The target is a CENP-V/GFA domain-containing protein from the fungal class Eurotiomycetes, and the sequence used here may be a single domain of it. Its site combines strands, a short helical stretch and loops rich in proline and phenylalanine, giving a largely nonpolar surface dotted with charges.

Target sequence: MEGHCQCGQIRFRTPLPEPQALYICHCTECRHQSSSTYGMTAIFPFFDIAAFAPHPSAIAVYARPNPHGRTEGYFCTACGSRLVHVAVSSSSSSSSSTSQPRTLSVKAGCLDGLSKEMMRRAVHIWTRSAVVDIPEDAVQYVEEPPGGSFQEEEEEEEAAGE

Starting design, a 70-residue minibinder: QSEEERWAERVRRGARQLADFFVRLYKKGQYKDAAAAKESLVVAIELIQANNPELRRQLEQILRDALAQL

The predicted pose of the binder on its target:
Amino acid sequence: MEGHCQCGQIRFRTPLPEPQALYICHCTECRHQSSSTYGMTAIFPFFDIAAFAPHPSAIAVYARPNPHGRTEGYFCTACGSRLVHVAVSSSSSSSSSTSQPRTLSVKAGCLDGLSKEMMRRAVHIWTRSAVVDIPEDAVQYVEEPPGGSFQEEEEEEEAAGE
Amino acid sequence: QSEEERWAERVRRGARQLADFFVRLYKKGQYKDAAAAKESLVVAIELIQANNPELRRQLEQILRDALAQL
Repeated sequence: MEGHCQCGQIRFRTPLPEPQALYICHCTECRHQSSSTYGMTAIFPFFDIAAFAPHPSAIAVYARPNPHGRTEGYFCTACGSRLVHVAVSSSSSSSSSTSQPRTLSVKAGCLDGLSKEMMRRAVHIWTRSAVVDIPEDAVQYVEEPPGGSFQEEEEEEEAAGE
Repeated sequence: QSEEERWAERVRRGARQLADFFVRLYKKGQYKDAAAAKESLVVAIELIQANNPELRRQLEQILRDALAQL
């Protein structure tokens, strides 16, 4: 899928034509981060969004700590659009590419190919704090789904070791 | 190392990693066919190149090397 920030200076192409999963998070943190009634996240294989920026000052990171390390939110410095979230482990035992996350959380509002059909398949999480109606036939969870959001196929130790 | 050199290295590394992902995903059957994988890879690298004209030769080499594996 193609996507861009509001001003268009960061334009990217995802490594898959469709997301591996789509989440709608109703938690208060996601509402504050997005300045919206919920946050939307499209899961893709990892890629470095900074490679699509025109220069180092065009993209910045807001990092938020969590029990497993931190969540890094990349945003356009010209228009403020949040583009991706990266889960970074607090592990210091590896400095190689083997510590790279397997997946990337793309902020779904940045994607040009987002459709009503995709939205119907979205998994709603943290519905306890929802401020909008959720379709009755949607997959939903009061908090988090069992086993987290999405996991890639486990084939090799670099996926399983971290 | 200058900031420009570190940025250029990050861009090259990101482009190579992304190209390798397209090849890996194609081999895992994640694309309809080789033409779909090639089109997506070309668009992705050209978007990076448009913002990094000084890296054109290196990005073109990354692209050619990946296309040869599809």

The effect of each edit is inferred from how a structure prediction model scores the interface, so structures and outcomes alike are computed, not measured.

At the start, the binder's first helix runs from W7, which rests on target H55 and P56, to F22 and L25, which meet target P15. The second helix lies across target R13, and L47 and I48 at its end join L18 around target F52. Each step edits the current lead, the best design so far.

What does G to S at position 14 do alongside I to S at position 48? The pair is predicted to bind far worse. In the current lead, G14 on the first helix grazes target D48 and A51, while I48 leans on target A51 and F52. Serine may crowd the first spot and leave the second uncovered, but the variant cannot be placed reliably enough to tell.

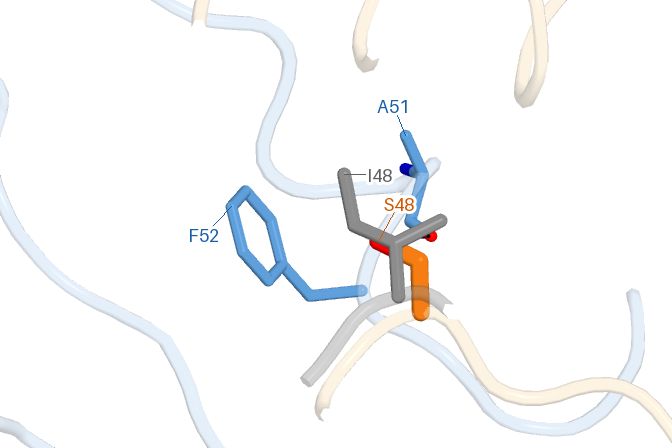
I to S at position 48 near target A51 and F52, with the old side chain gray, the new one orange and target residues blue. Dashes in these pictures mark polar contacts in a single prediction; the text counts only contacts that most of the models share.

How about Q to L at position 30 with N to F at position 51? This is a large predicted loss. Both are loop positions: Q30 only brushes target L16, whereas N51 hydrogen-bonds to the backbone of target F52 and touches A53 and P54. A phenylalanine side chain cannot make such a bond, though without a trustworthy model of the complex the cause stays open.

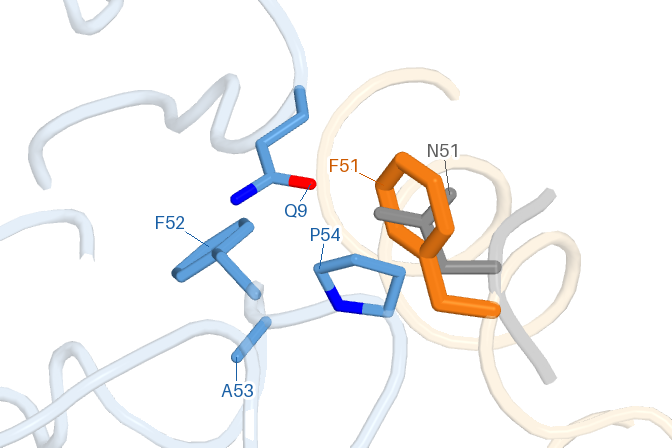
N to F at position 51, beside target F52, A53 and P54.

What follows from R to K at position 10 and I to L at position 48? The variant is far inferior by the score, and its placement is uncertain. R10 forms a salt bridge with target D48, and I48 sits against target A51 and F52. The edits preserve charge and nonpolar character, which suggests that reach or shape matters at one or both positions.

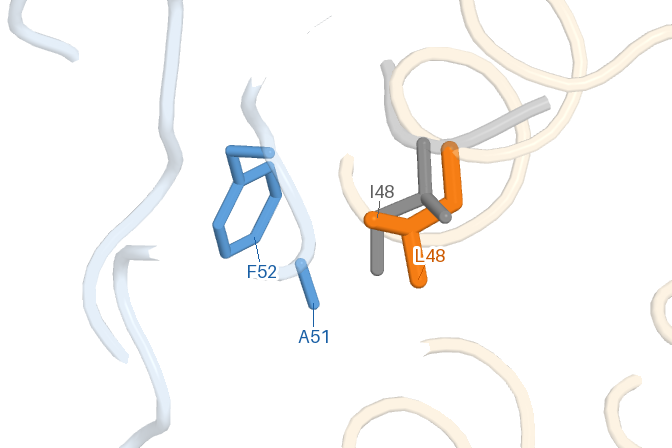
I to L at position 48, with target A51 and F52.

And V to T at position 11 with N to D at position 51? These are predicted to be very harmful, so the starting design remains the current lead. V11 skims target A51, and N51 lies along target F52 to P54. The edits add polarity and charge with little change in size, but no dependable binding arrangement emerges to show which matters.

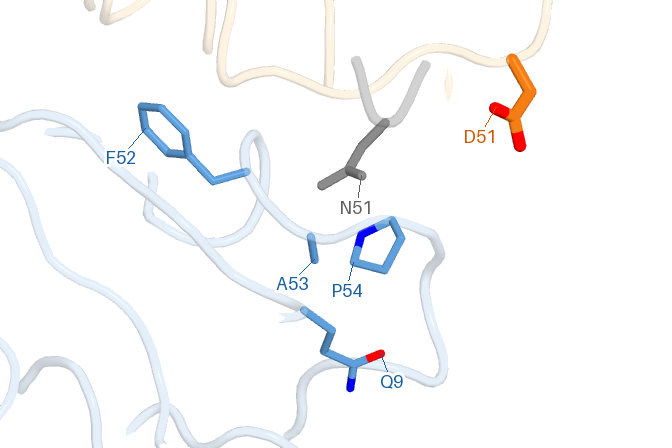
N to D at position 51, overlaid on the earlier design's pose near target F52, A53 and P54.

What happens with Q to L at position 17 and L to Y at position 25? The design is predicted to bind far better and becomes the current lead. L17 meets target F46 as glutamine did, now offering the ring a wholly nonpolar partner. Further along the first helix, Y25 keeps target L16 and exchanges P15 for P45, while binder Y31 gains contact with target P17. Better nonpolar coverage is a plausible reason, with the credit belonging to the pair.

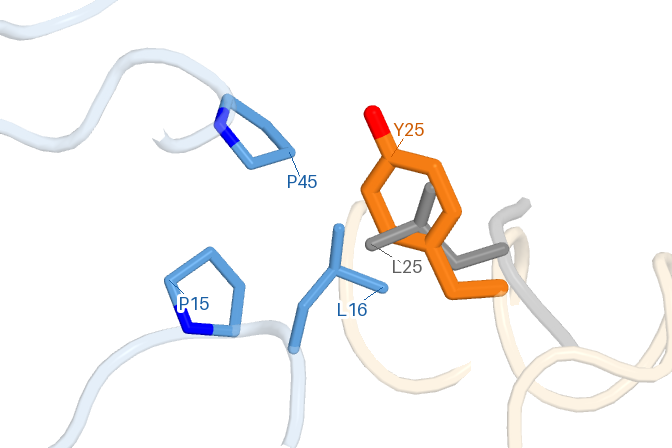
L to Y at position 25, among target P15, L16 and P45.

Does A to Y at position 50 with N to E at position 51 make a difference? The score is about level, and neither edit is kept. Where alanine hardly reached the target, Y50 hydrogen-bonds to the backbone of target A50 and touches A51, A53, P54 and H55. E51 retains the backbone bond that N51 now makes with target P54. However, W7 loses target H55 and R10 loses target A50, perhaps cancelling the gains.

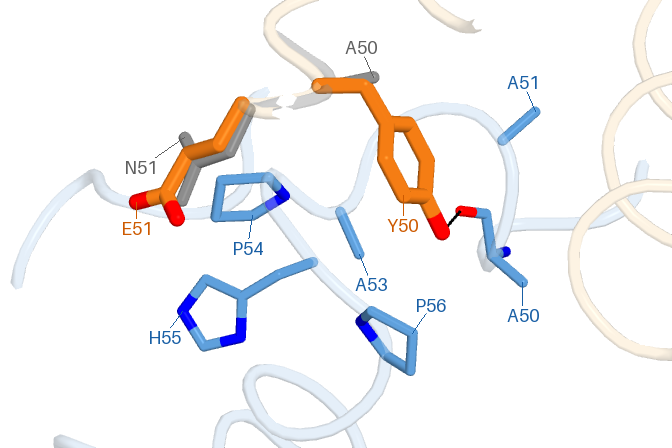
A to Y at position 50 and N to E at position 51, by target A50, A53, P54 and H55.

How does the design fare with W to I at position 7 and E to Q at position 39? It is predicted to bind far worse, with no reliable docking. W7 spreads its broad ring over target A50, H55 and P56, and E39 on the second helix pairs with the charge of target R13. Losing either the ring or the salt bridge could be responsible.

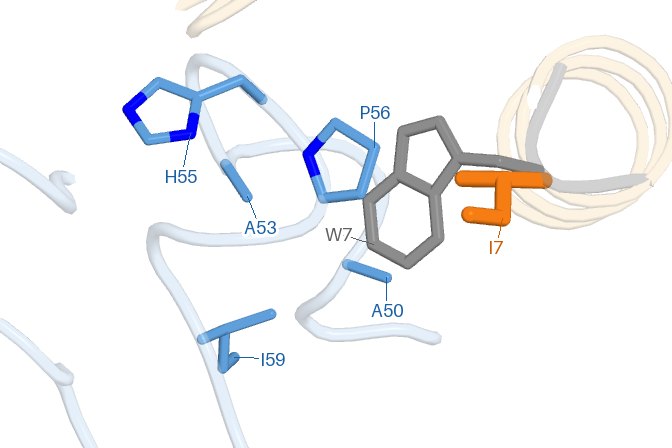
W to I at position 7, overlaid on the earlier design's pose near target A50, H55 and P56.

What about V to A at position 43 and L to R at position 47, both on the second helix? The result is a predicted loss. Alanine gives up most of valine's contact with target E2 and R13. R47 still lies on target R11, F12 and F52 and adds a salt bridge to E2, but it also comes close to the positive target R13. Repulsion or thinner packing may outweigh the new bridge.

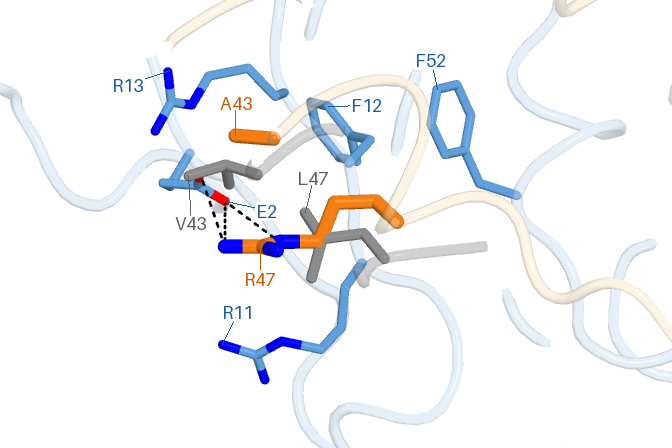
L to R at position 47 and V to A at position 43, facing target E2, R11, F12, R13 and F52.

Where do Y to L at position 25 and A to P at position 50 leave the design? They are predicted to be harmless, and the current lead stands. L25 holds target L16 but not P45, and P50 stays as marginal as alanine. The binder shifts: Y31 loses its bond to the target P15 backbone, while W7 picks up target P54 and R10 reaches target Y74. Tyrosine at 25 thus seems dispensable in this setting.

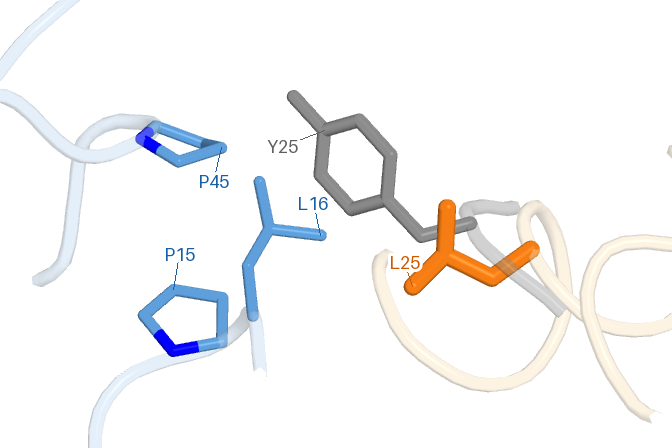
Y to L at position 25, near target P15, L16 and P45.

What if Y to L at position 25 comes with L to R at position 47? Now the predicted loss is large. Position 25 again lets go of target P45, and R47 again bridges to target E2, while Y31 loses target P17 and A44 loses target R13. Both variants carrying R47 fall behind, suggesting that arginine is a poor fit between target R11 and R13, although it is never tested alone.

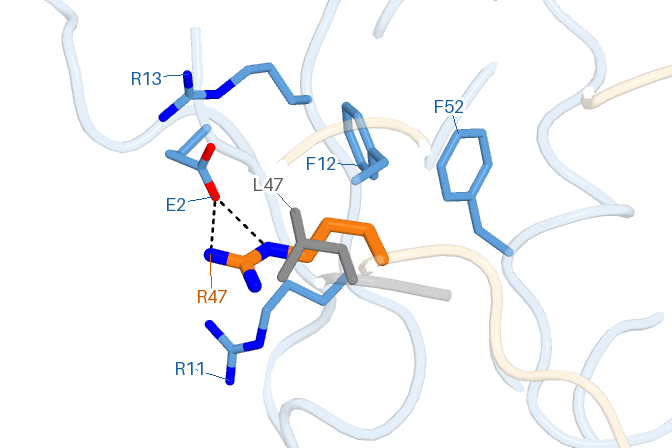
L to R at position 47, among target E2, R11, F12, R13 and F52.

What comes of A to S at position 15 with Y to E at position 31? This design is far inferior by the score and has no convincing position on the target. A15 only grazes target A51, but Y31 hydrogen-bonds to the backbone of target P15 and rests on P17. Glutamate has neither tyrosine's ring nor its hydroxyl, making it the likelier, though unproven, cause.

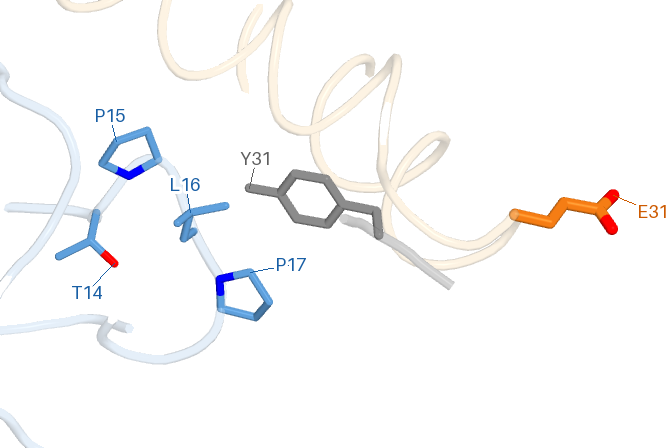
Y to E at position 31, overlaid on the earlier design's pose along target T14 to P17.

How do F to M at position 21 and F to R at position 22 compare with the current lead? They are predicted to be helpful, and both are carried forward. M21 drops phenylalanine's contact with target P45 and lightly touches P15 and F46. R22 stays against target P15 and adds hydrogen bonds to the backbone of R13 and T14. Those bonds might contribute, but so might the flexibility of methionine.

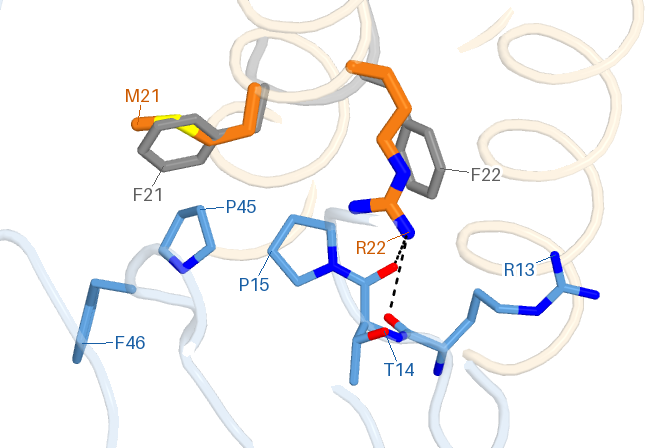
F to R at position 22 and F to M at position 21, with target R13, T14, P15, P45 and F46.

What is the effect of S to W at position 40 plus Q to I at position 49? The variant is predicted to bind worse. W40 reaches further than serine, touching target M1 and R13 and bonding to the T14 backbone. But I49 abandons glutamine's hydrogen bonds to the backbone of target Q9 and F52, and binder R22 loses its hold on target R13 and P15. The added bulk apparently fails to repay these losses.

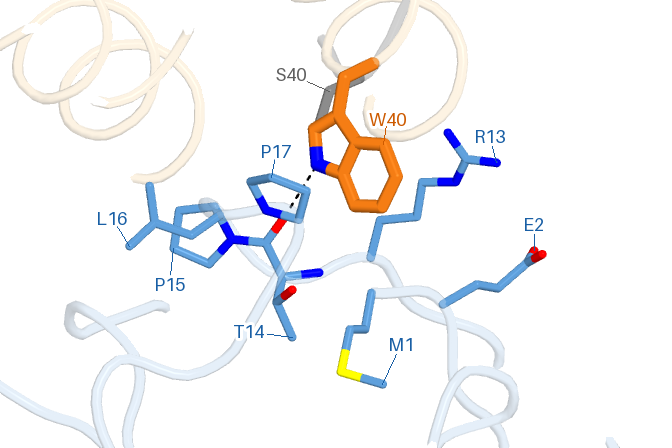
S to W at position 40, beside target M1, R13 and T14.

And W to F at position 7 with R to E at position 24? This is inferior by the score. F7 keeps target H55 and P56, exchanging P54 for A53, while E24 forfeits a salt bridge to target E155 in the acidic tail. The smaller ring, the reversed charge or both may account for the drop.

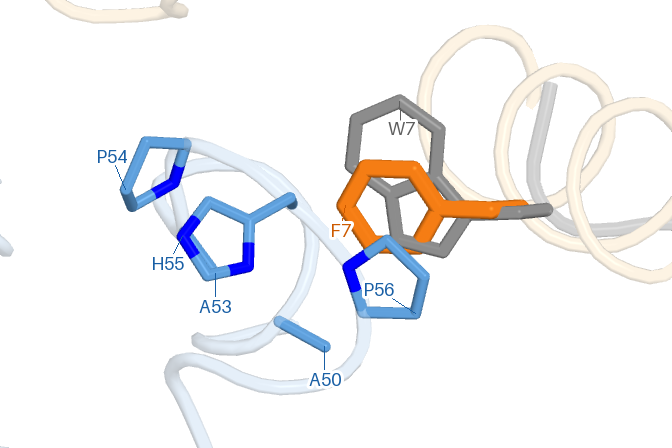
W to F at position 7, against target A53, P54, H55 and P56.

What changes with Y to F at position 25 and A to L at position 44? Predicted binding is about the same, so the current lead stays. F25 keeps target L16 and loses P45, while L44 reaches target A51 and F52 where alanine made only glancing contact. The binder moves, and R22 loses its backbone bonds to target R13 and T14. It looks like an even trade.

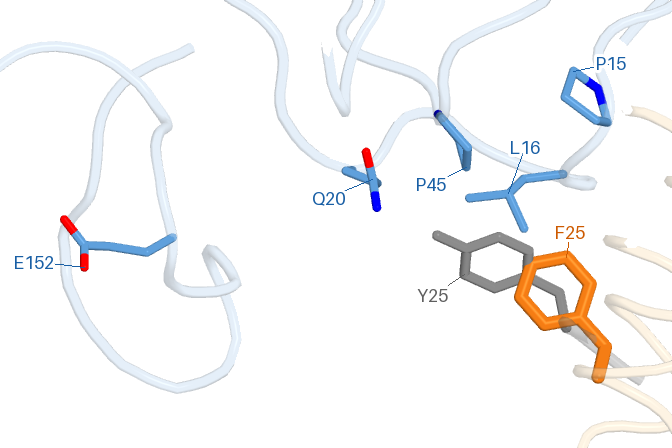
Y to F at position 25, near target P15, L16, Q20 and P45.

What do R to F at position 22 and Q to R at position 69 bring? A predicted gain, making this the current lead. F22 replaces arginine's hydrogen bonds with a ring laid over target T14 and P15. Binder L18 and M21 also settle onto P15, and L18 reaches target F47. Position 69, on the third helix, has no lasting target contact before or after, so nonpolar packing is the likelier explanation, though R69 could act indirectly. The R22 bonds seem not to be essential.

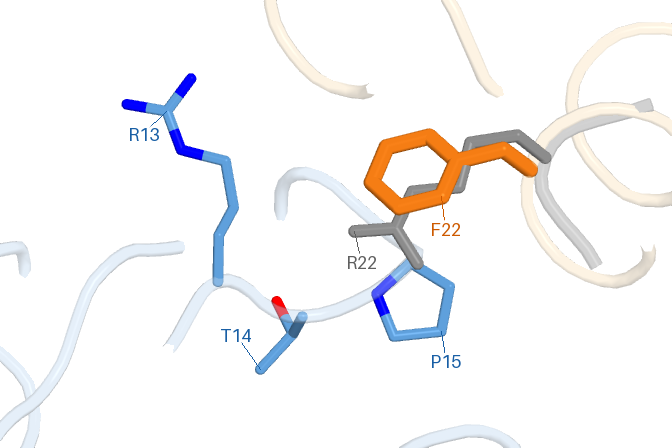
R to F at position 22, over target R13, T14 and P15.

How does R to Q at position 24 work with L to N at position 47? The pair is predicted to be neutral and is not kept. R24 now sits near the like charge of target R102, and Q24 removes that pairing without making a contact of its own. N47 loses target F12 but keeps R11 and F52 and hydrogen-bonds to E2. An uncharged polar residue appears tolerable here.

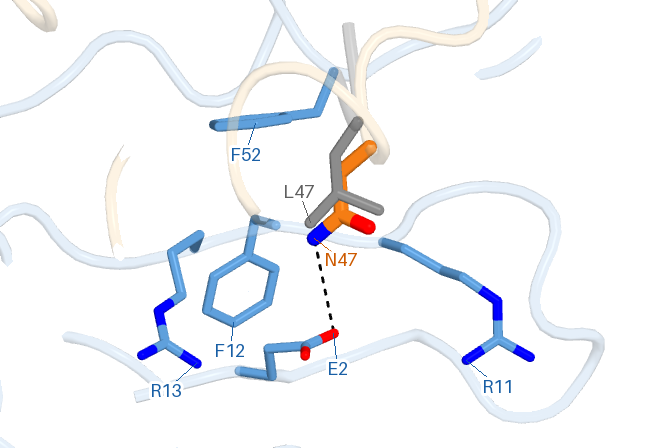
L to N at position 47, with target E2, R11, F12 and F52.

What about F to L at position 22 with R to Y at position 24? The score is essentially unchanged, as is the current lead. L22 keeps target P15 but loses T14, and Y24 rests on target P101 in place of the like-charge pairing with R102. Binder V11 gains target A50 and A51 as Y31 loses packing against target P15 and L16, so the changes may balance.

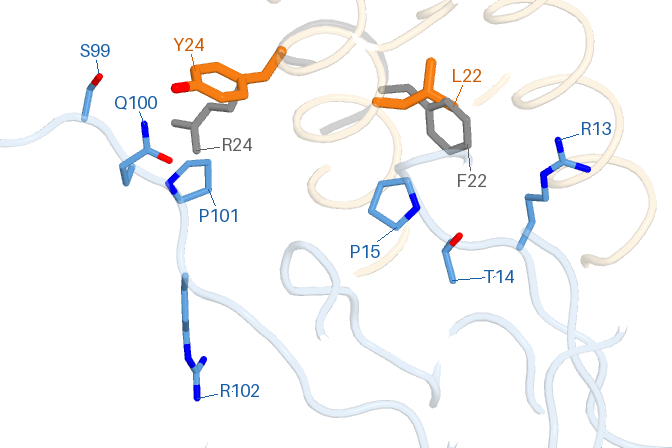
R to Y at position 24 and F to L at position 22, with target T14, P15, P101 and R102.

What happens when W to I at position 7 joins R to N at position 10? The design is predicted to bind far worse, and the modelled complex is unreliable. In the current lead, W7 covers target A50, A53, H55 and P56, while R10 bridges to target D48 and hydrogen-bonds to Y74. The shorter replacements probably cannot anchor this end of the first helix.

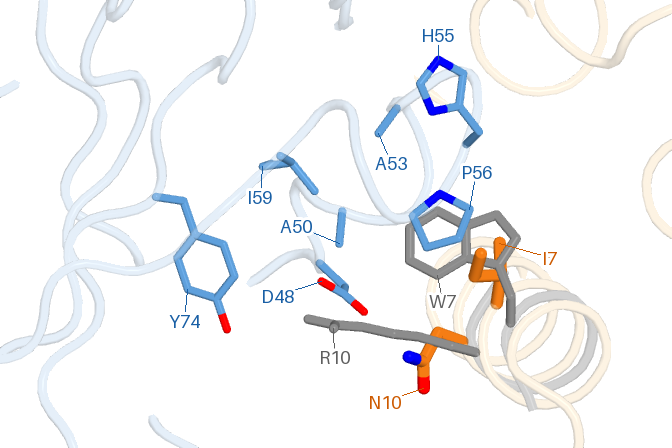
W to I at position 7 and R to N at position 10, overlaid on the earlier design's pose near target D48, H55, P56 and Y74.

The best design overall carries Q to L at position 17, F to M at position 21, L to Y at position 25 and Q to R at position 69, with position 22 back at phenylalanine. It is far superior to the start by the score, and its interface is predicted with confidence.

Its sequence: QSEEERWAERVRRGARLLADMFVRYYKKGQYKDAAAAKESLVVAIELIQANNPELRRQLEQILRDALARL

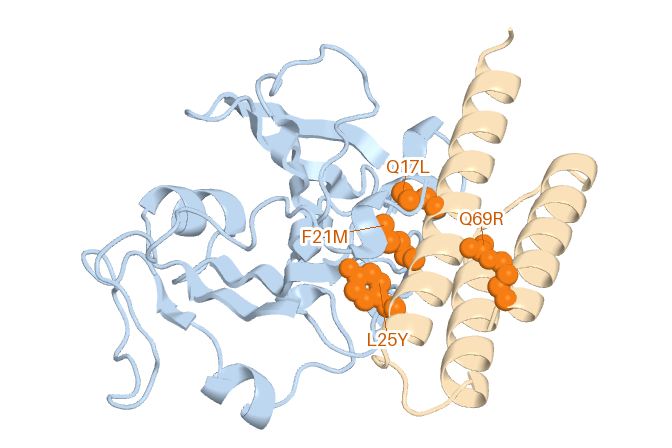
The final complex, with the target pale blue, the binder pale orange and side chains that differ from the start as orange spheres.

Against this target, the predictions favor a nonpolar face along the binder's first helix: L17 on target F46, L18 on target P15, F47 and F52, M21 and F22 around target P15, and Y25 on target L16 and P45. There is some latitude, since variants with leucine at 22, or leucine or phenylalanine at 25, can score about as well.

Around that face, they favor a broad aromatic ring at position 7 for target H55 and P56, arginine at 10 for target D48, and tyrosine at 31 for the target loop from P15 to P17. Near target F52, the preferred set is an uncharged residue at 47, isoleucine at 48 and a glutamine at 49 that can bond to the target backbone. Because the edits come in pairs, each of these preferences is an inference.

The predictions argue against isoleucine at 7, glutamate at 31, arginine at 47 beside the target's own arginines, and disturbing positions 48 and 49. A new salt bridge or a larger side chain need not bring a predicted gain, so each is best weighed against the contacts lost around it.